The starting design was a 94-residue helical minibinder set against a bacterial Replication initiator A N-terminal domain-containing protein.

Target sequence: MTDYMTTTTELPPYFFFPWFLLDMGLTLTAKLAYALLLDRARLSQLNGWTDEAGRVYIIFPIEKIAEMLGKSMTTAKNVLAELEAAGLIERKRQQFSKPNHIYVKLPDGQKFSRP

Starting design: NEVLDFLASGNLSYKKGEEGLKYLRGLSDEKKEEIIERVASVLDKHGEDAKLVARHLRKAKNLDIALERILDVVMAYEDIREELAKEVIEVVEQ

Folding the sequences together gives this model.
């Protein structure tokens, strides 16, 4: 069941999709994945979960990413590689198949906004 | 028991994880704190990045957020997943 939005409607839970993503030469799946990673990074930010350099980090299982996107594990892995190649994330290299700490990065000082 | 279905089955569905998290949120704070400490103790043995996670879990002010991170940790740490899951299951089954 749906209903019309009115002036008193409270919006359901949402996460940010930054405007600069629209200008990026990324797949749509990668743009959505970045927004999901950024949302998790905001939780780490609010809770002070940082490395020794003060950089916010997250752990986000690839299985969870794939399921949230409605894609295969292979697609989720390719999407993370796409974001890393674009400089939008960095994955701290791990030994012995340990999960990566993921650092979410933002463009520095450029104008990306539209109205 | 949704958390047992998630942890014991080897079926790492995100939806099963969400159901397990609902179950964990219903536990007493004492059990939540025990889960956190047992998981952190396992992480302490598995490298500097894992020790950092353990430190943050132990310092968590919101126990439910820490529990959500624990399920993500169990899912992500494939090589110690069984050991991590065992600690959670033991507290749940008390």
């Amino acid at each position: 069941m749906t209903d019309y939005m009115t002036t008193t409607t409270e919006l359901p839970p949402y996460f940010f999709f930054p405007w600069f993503l629209l200008d990026m030469g990324l797949t749509l799946t990668a743009k959505l994945a970045y927004a999901l990673l950024l949302d998790r990074a905001r939780l780490s930010q609010l809770n002070g979960w940082t490395d020794e350099a003060g950089r916010v980090y997250i752990i986000f299982p690839i299985e969870k990413i794939a399921e949230m996107l409605g894609k295969s594990m292979t697609t989720a892995k390719n999407v993370l590689a796409e974001l890393e190649a674009a400089g939008l994330i960095e994955r701290k290299r791990q030994q012995f198949s340990k999960p990566n700490h993921i650092y979410v990065k933002l463009p520095d000082g450029q104008k990306f906004s539209r109205p | 028991n949704e958390v047992l279905d998630f942890l014991a089955s080897g079926n790492l569905s995100y939806k099963k994880g969400e159901e397990g998290l609902k179950y964990l949120r219903g536990l007493s704070d004492e059990k939540k704190e025990e889960i956190i400490e047992r998981v952190a103790s396992v992480l302490d043995k598995h490298g500097e990045d894992a020790k950092l996670v353990a430190r943050h879990l132990r310092k968590a002010k919101n126990l439910d957020i820490a529990l959500e991170r624990i399920l993500d940790v169990v899912m992500a740490y494939e090589d110690i997943r069984e050991e991590l899951a065992k600690e959670v299951i033991e507290v749940v089954e008390q």

Every structure and every effect on binding described here was computed, not measured.

Binder helix 4 lay across target W49, D51 and Y57, with its D49 reaching target K92, Q94 and H101. Helix 5 covered target P61, and its D72 formed salt bridges with target R40 and K64. The following loop met target K98 and P99, while Y14 of helix 2 rested on target K64, E67 and M68.

The first mutant combined L12Y and G17E, and predicted binding was greatly improved. Neither original residue had held a steady contact. Binder Y12, in a loop, now packed against target E63, K64 and E67, and E17 in helix 2 formed a salt bridge with target K64. The added aromatic surface, the complementary charge or both could explain the gain. This became the best design so far.

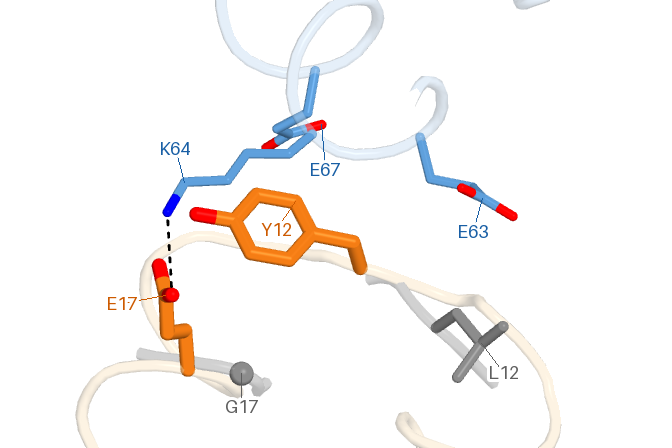
L12Y and G17E, with old side chains in gray, new ones in orange and target E63, K64 and E67 in blue. Throughout, dashed lines are the polar contacts of just the one model drawn; only those that persist from model to model count as bonds in the text.

L52I, in helix 4, left predicted binding essentially unchanged. Isoleucine kept the leucine's contacts with target D51 and Y57 and added target E52. The site seemed to accept either branching pattern, and leucine was retained.

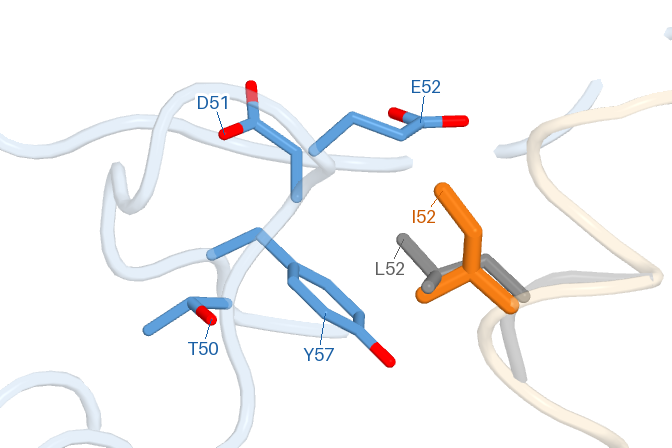
L52I beside target T50, D51, E52 and Y57.

Together, E68R and V73A in helix 5 were predicted to diminish binding sharply. Binder E68 had no steady contact in the best design so far, but arginine brought a positive charge close to target R40 and K64. Alanine gave up the valine's packing on target I59. Repulsion and lost hydrophobic contact were both plausible causes, and the pair was dropped.

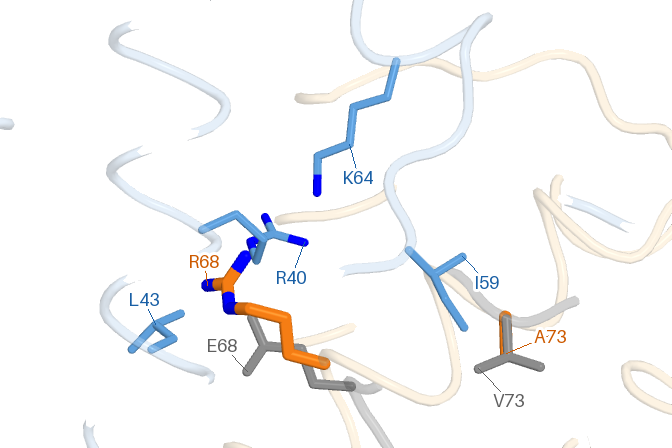
E68R and V73A with target R40, L43, I59 and K64.

With the loop mutations Y12R and Y77V, predicted binding was strongly reduced. Binder R12 formed a salt bridge with target E63 in place of the tyrosine's broader packing. Binder Y77 had touched target N100 and hydrogen-bonded to H101, whereas valine lay against target S97, K98 and P99. The new contacts apparently could not make up for the lost rings, and both tyrosines stayed.

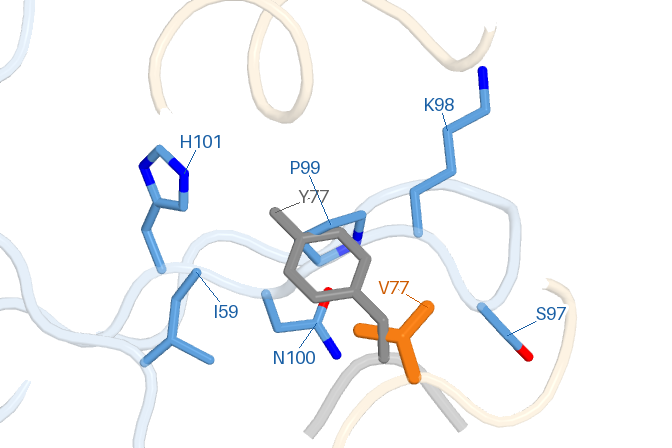
Y77V with target I59 and the stretch from S97 to H101.

Y14P with D72Q reduced predicted binding. Proline packed on target E67, which binder Y14 had by then only grazed, but it may also have strained helix 2. Glutamine at binder position 72 stayed on target P61 while losing the salt bridges to R40 and K64. That loss offered a likely explanation, although the mutations were not separated. Neither was kept.

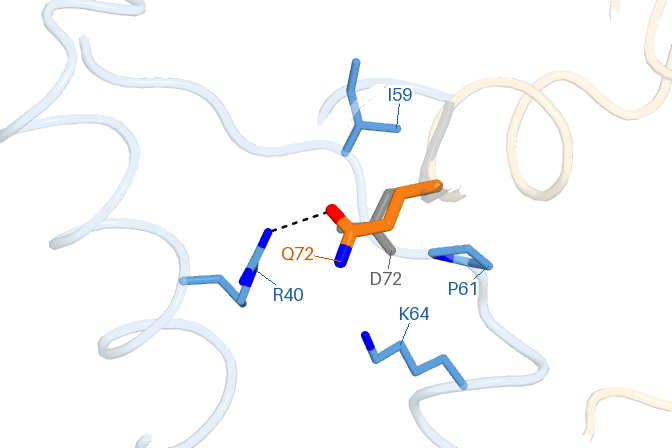
D72Q among target R40, I59, P61 and K64.

The mutant carrying G47L and I65M showed about the same predicted binding. In a binder loop, L47 only brushed target Q95, and in helix 5, methionine traded the isoleucine's contact with target W49 for N47. Neither seemed to add much useful packing, and the best design so far stood.

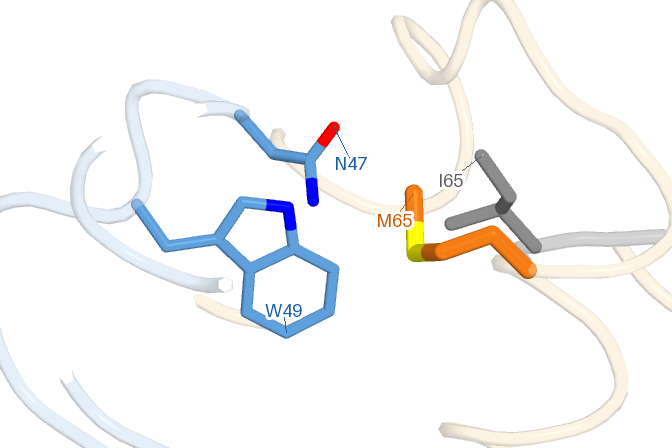
I65M near target N47 and W49.

Y14L and G20A, both in helix 2, were predicted to boost binding. Where tyrosine had scarcely reached target E67, leucine settled against target K64, E67 and M68, a surface where methionine and the hydrocarbon stems of charged side chains can suit an aliphatic residue. Binder Y12 shifted from target E67 to P61, and binder H56 gained a hydrogen bond to the backbone of target G48. Binder A20 made no steady contact, but could have helped by stabilizing the helix relative to glycine. Both mutations were carried forward.

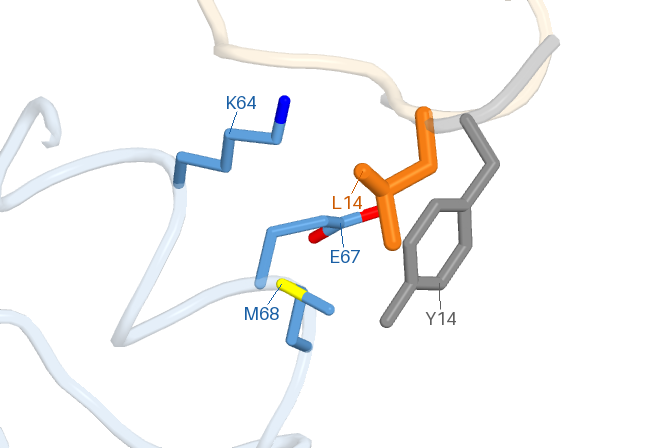
Y14L with target K64, E67 and M68.

After D49S in helix 4, predicted binding was reduced. Serine kept the aspartate's contact with target H101 and added Q94, so the local contacts did not explain the result. Farther away, binder Y12 left target P61 and binder L14 left target K64. The negative charge may also have mattered, since it had paired with target K92 in the starting design. Aspartate was retained.

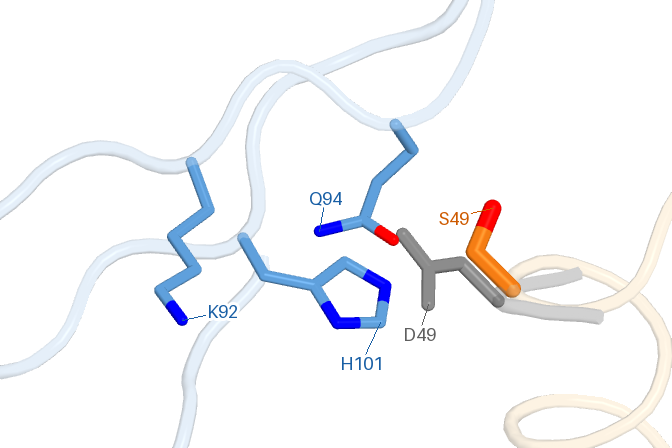
D49S beside target K92, Q94 and H101.

Pairing E17T with V73M caused a large drop in predicted binding. Threonine lost the salt bridge to target K64, and binder Y12 came away from target P61 and K64. Methionine at binder position 73 only skimmed target I59, as valine had in the best design so far. This pointed toward the missing charge, without excluding a cost from the bulkier methionine. The pair was set aside.

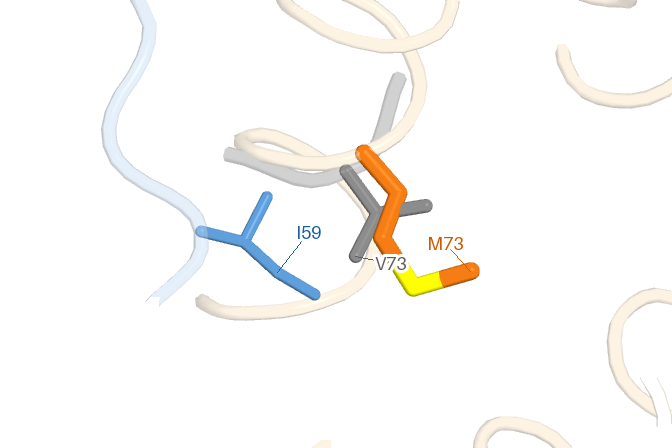
V73M next to target I59.

For H56V with M75L, predicted binding was much reduced. Binder H56 had packed against target W49, T50 and Y57 and hydrogen-bonded to Y57 and the G48 backbone. Valine, shorter and without polar side-chain atoms, held only target W49. In helix 5, leucine sat on target P61 as methionine had, so losing the histidine seemed the likelier cause. Neither mutation was adopted.

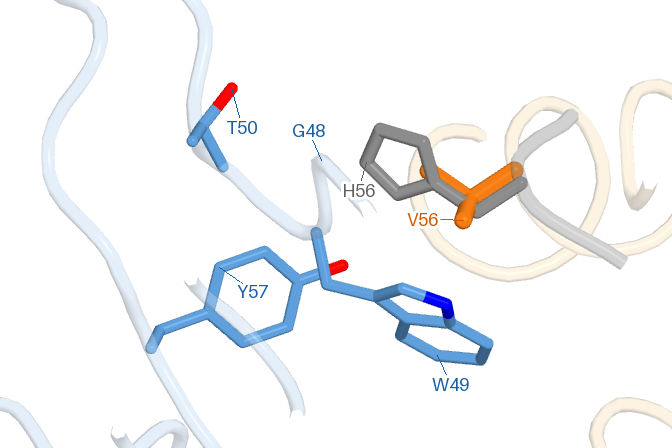
H56V with target G48, W49, T50 and Y57.

L57Y and Y77F were jointly predicted to diminish binding substantially. The new tyrosine in helix 4 touched target W49, like the leucine before it, but neighboring binder H56 lost its hydrogen bond to target G48. Binder Y77, which now lay along target S97, K98 and P99, gave way to a phenylalanine facing target I59 and N100. Crowding in helix 4 or the missing hydroxyl in the loop could have been responsible, and both mutations were discarded.

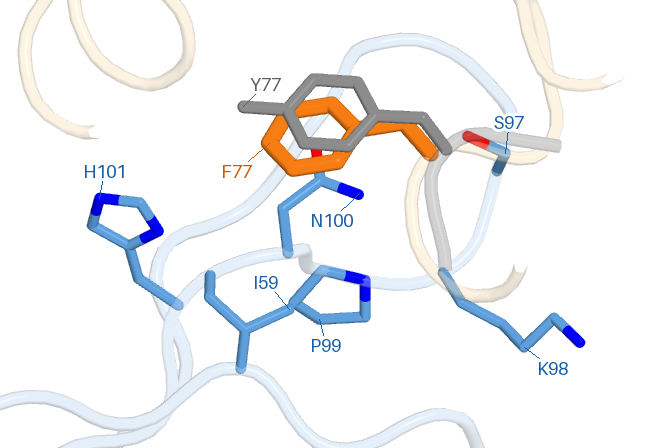
Y77F with target I59 and residues S97 through H101.

Introducing V53M and L57M into helix 4 greatly reduced predicted binding. Binder M53 met the same target residues as valine, W49, Y57 and I59, while binder M57 made only glancing contact with target W49, where leucine had packed. Binder H56 exchanged its hydrogen bond to the target G48 backbone for one to T50. Long, flexible side chains perhaps fitted this patch less well than the branched originals, which were kept.

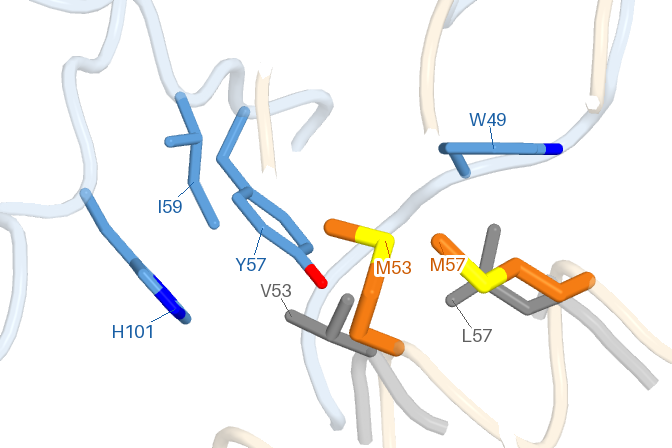
V53M and L57M with target W49, Y57, I59 and H101.

A76W, in helix 5, was predicted to diminish binding. Alanine had rested on target P61, whereas tryptophan also reached target I59, F60, P99, N100 and I102. The wider contact did not account for the decline. The large ring may have disturbed the surrounding fit, as binder Y12 lost target P61. Alanine stayed.

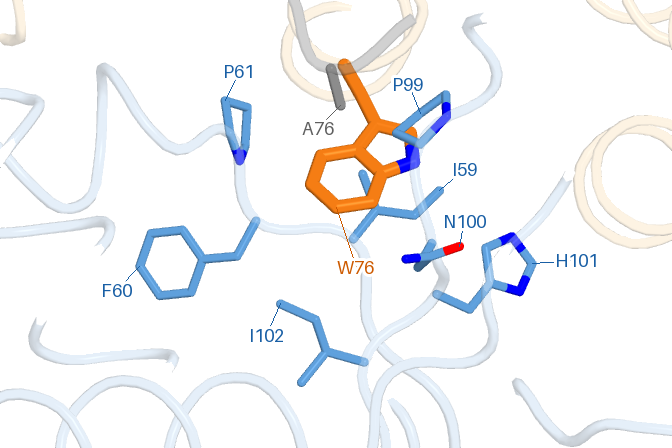
A76W among target I59, F60, P61 and P99 through I102.

With R69Q, also in helix 5, predicted binding was improved. Arginine had packed on target W49 but also against target R40, bringing like charges together. Glutamine preserved the W49 packing and hydrogen-bonded to target N47 and W49, while the backbone of binder N62 gained a hydrogen bond to target N47. A neutral amide probably helped by relieving repulsion and pairing with nearby polar groups. This mutant became the best design so far.

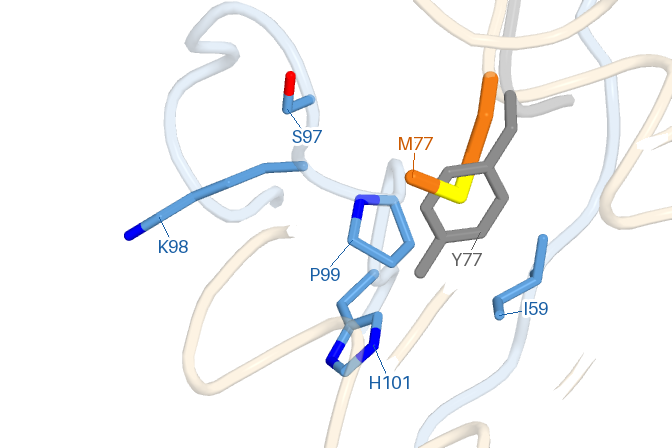
Y77M with target I59, S97, K98, P99 and H101.

Just before R69Q, E17M and Y77M had been tested on the preceding best design, and predicted binding was severely reduced. Binder M17 only grazed target K64, where glutamate had formed a salt bridge, and binder M77 lost the tyrosine's hold on target S97, K98 and P99. Binder Y12 also came off target P61, E63 and K64. Either mutation could have driven the loss, and neither was present in the R69Q mutant.

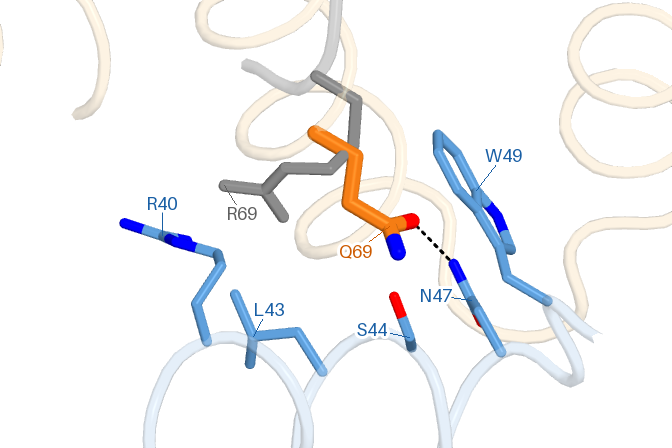
R69Q with target R40, L43, S44, N47 and W49.

On the design carrying R69Q, H56Y and A60V lowered predicted binding steeply. Tyrosine packed on target N47, G48 and W49, but forfeited the histidine's hydrogen bonds to the target G48 and T50 backbone and its packing on T50 and Y57. Valine at binder loop position 60 brushed target N47, much as alanine had. As with H56V, the contacts suggested that histidine's size and hydrogen bonding suited this site, though neither mutant isolated it. The pair was dropped.

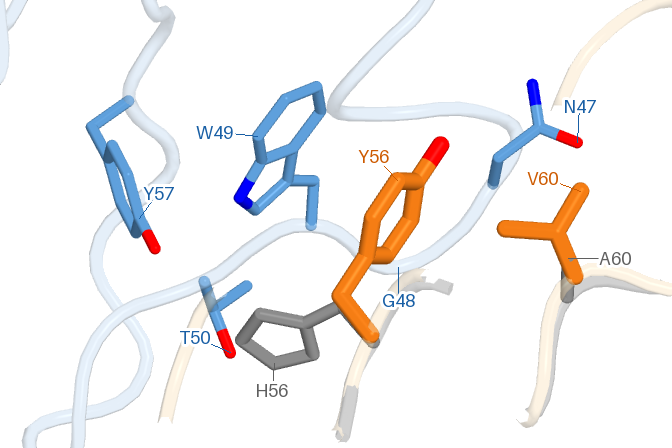
H56Y and A60V with target N47, G48, W49, T50 and Y57.

The loop mutations E78H and D79S made no appreciable difference to predicted binding. Histidine replaced a like-charge approach to target E63 with packing and a hydrogen bond. Serine surrendered the salt bridge to target K98 and hydrogen-bonded to the target S97 backbone. A gain and a loss may have cancelled, or both positions may have mattered little. Neither mutation was carried forward.

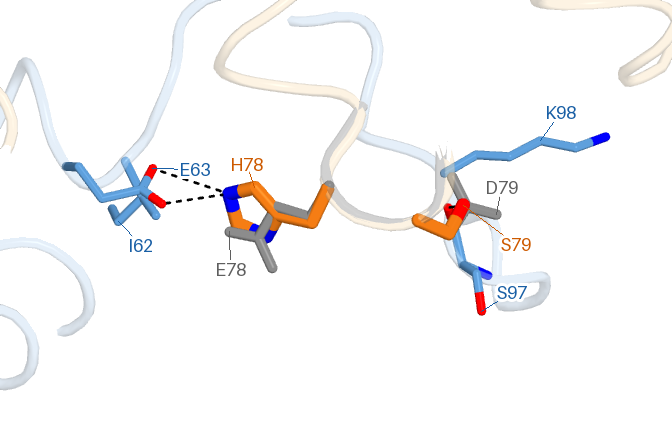
E78H and D79S with target I62, E63, S97 and K98.

The best design overall carried L12Y, Y14L, G17E, G20A and R69Q. Its interface was modelled with confidence, and predicted binding was greatly improved over the start.

Final design: NEVLDFLASGNYSLKKEEEALKYLRGLSDEKKEEIIERVASVLDKHGEDAKLVARHLRKAKNLDIALEQILDVVMAYEDIREELAKEVIEVVEQ

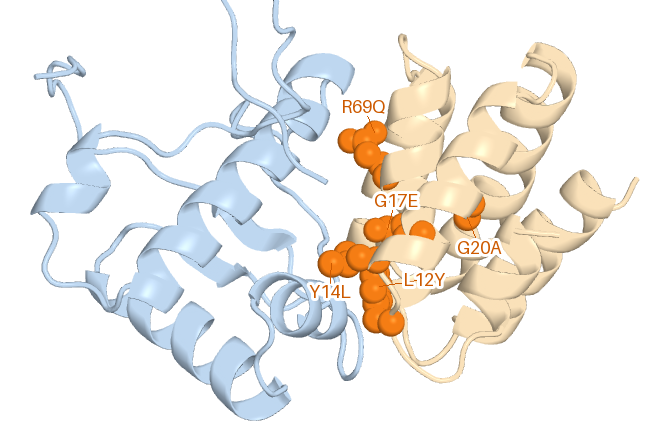
The final complex, with the target in pale blue, the binder in pale orange and side chains that differ from the start as orange spheres.

Overall, the predictions favored acidic binder residues facing target R40 and K64, supplied by E17, E68 and D72, with a neutral hydrogen-bonding glutamine at binder position 69. They favored tyrosine at binder position 12 and leucine at 14 over the target surface from P61 to M68. Around target W49 and Y57, the preferred binder set was the branched V53 and L57 together with H56, which hydrogen-bonded to the target backbone. Binder D49, V73, a small A76 and a tyrosine at 77 against the target K98 and P99 loop completed the pattern. Among these preferences, only those at positions 49, 69 and 76 rested on single mutations.

The predictions disfavored positive charge near target R40, removal of the salt bridges to target K64, replacement of binder H56 or Y77, and extra bulk at binder positions 53, 57 and 76, even where the larger side chain touched more of the target.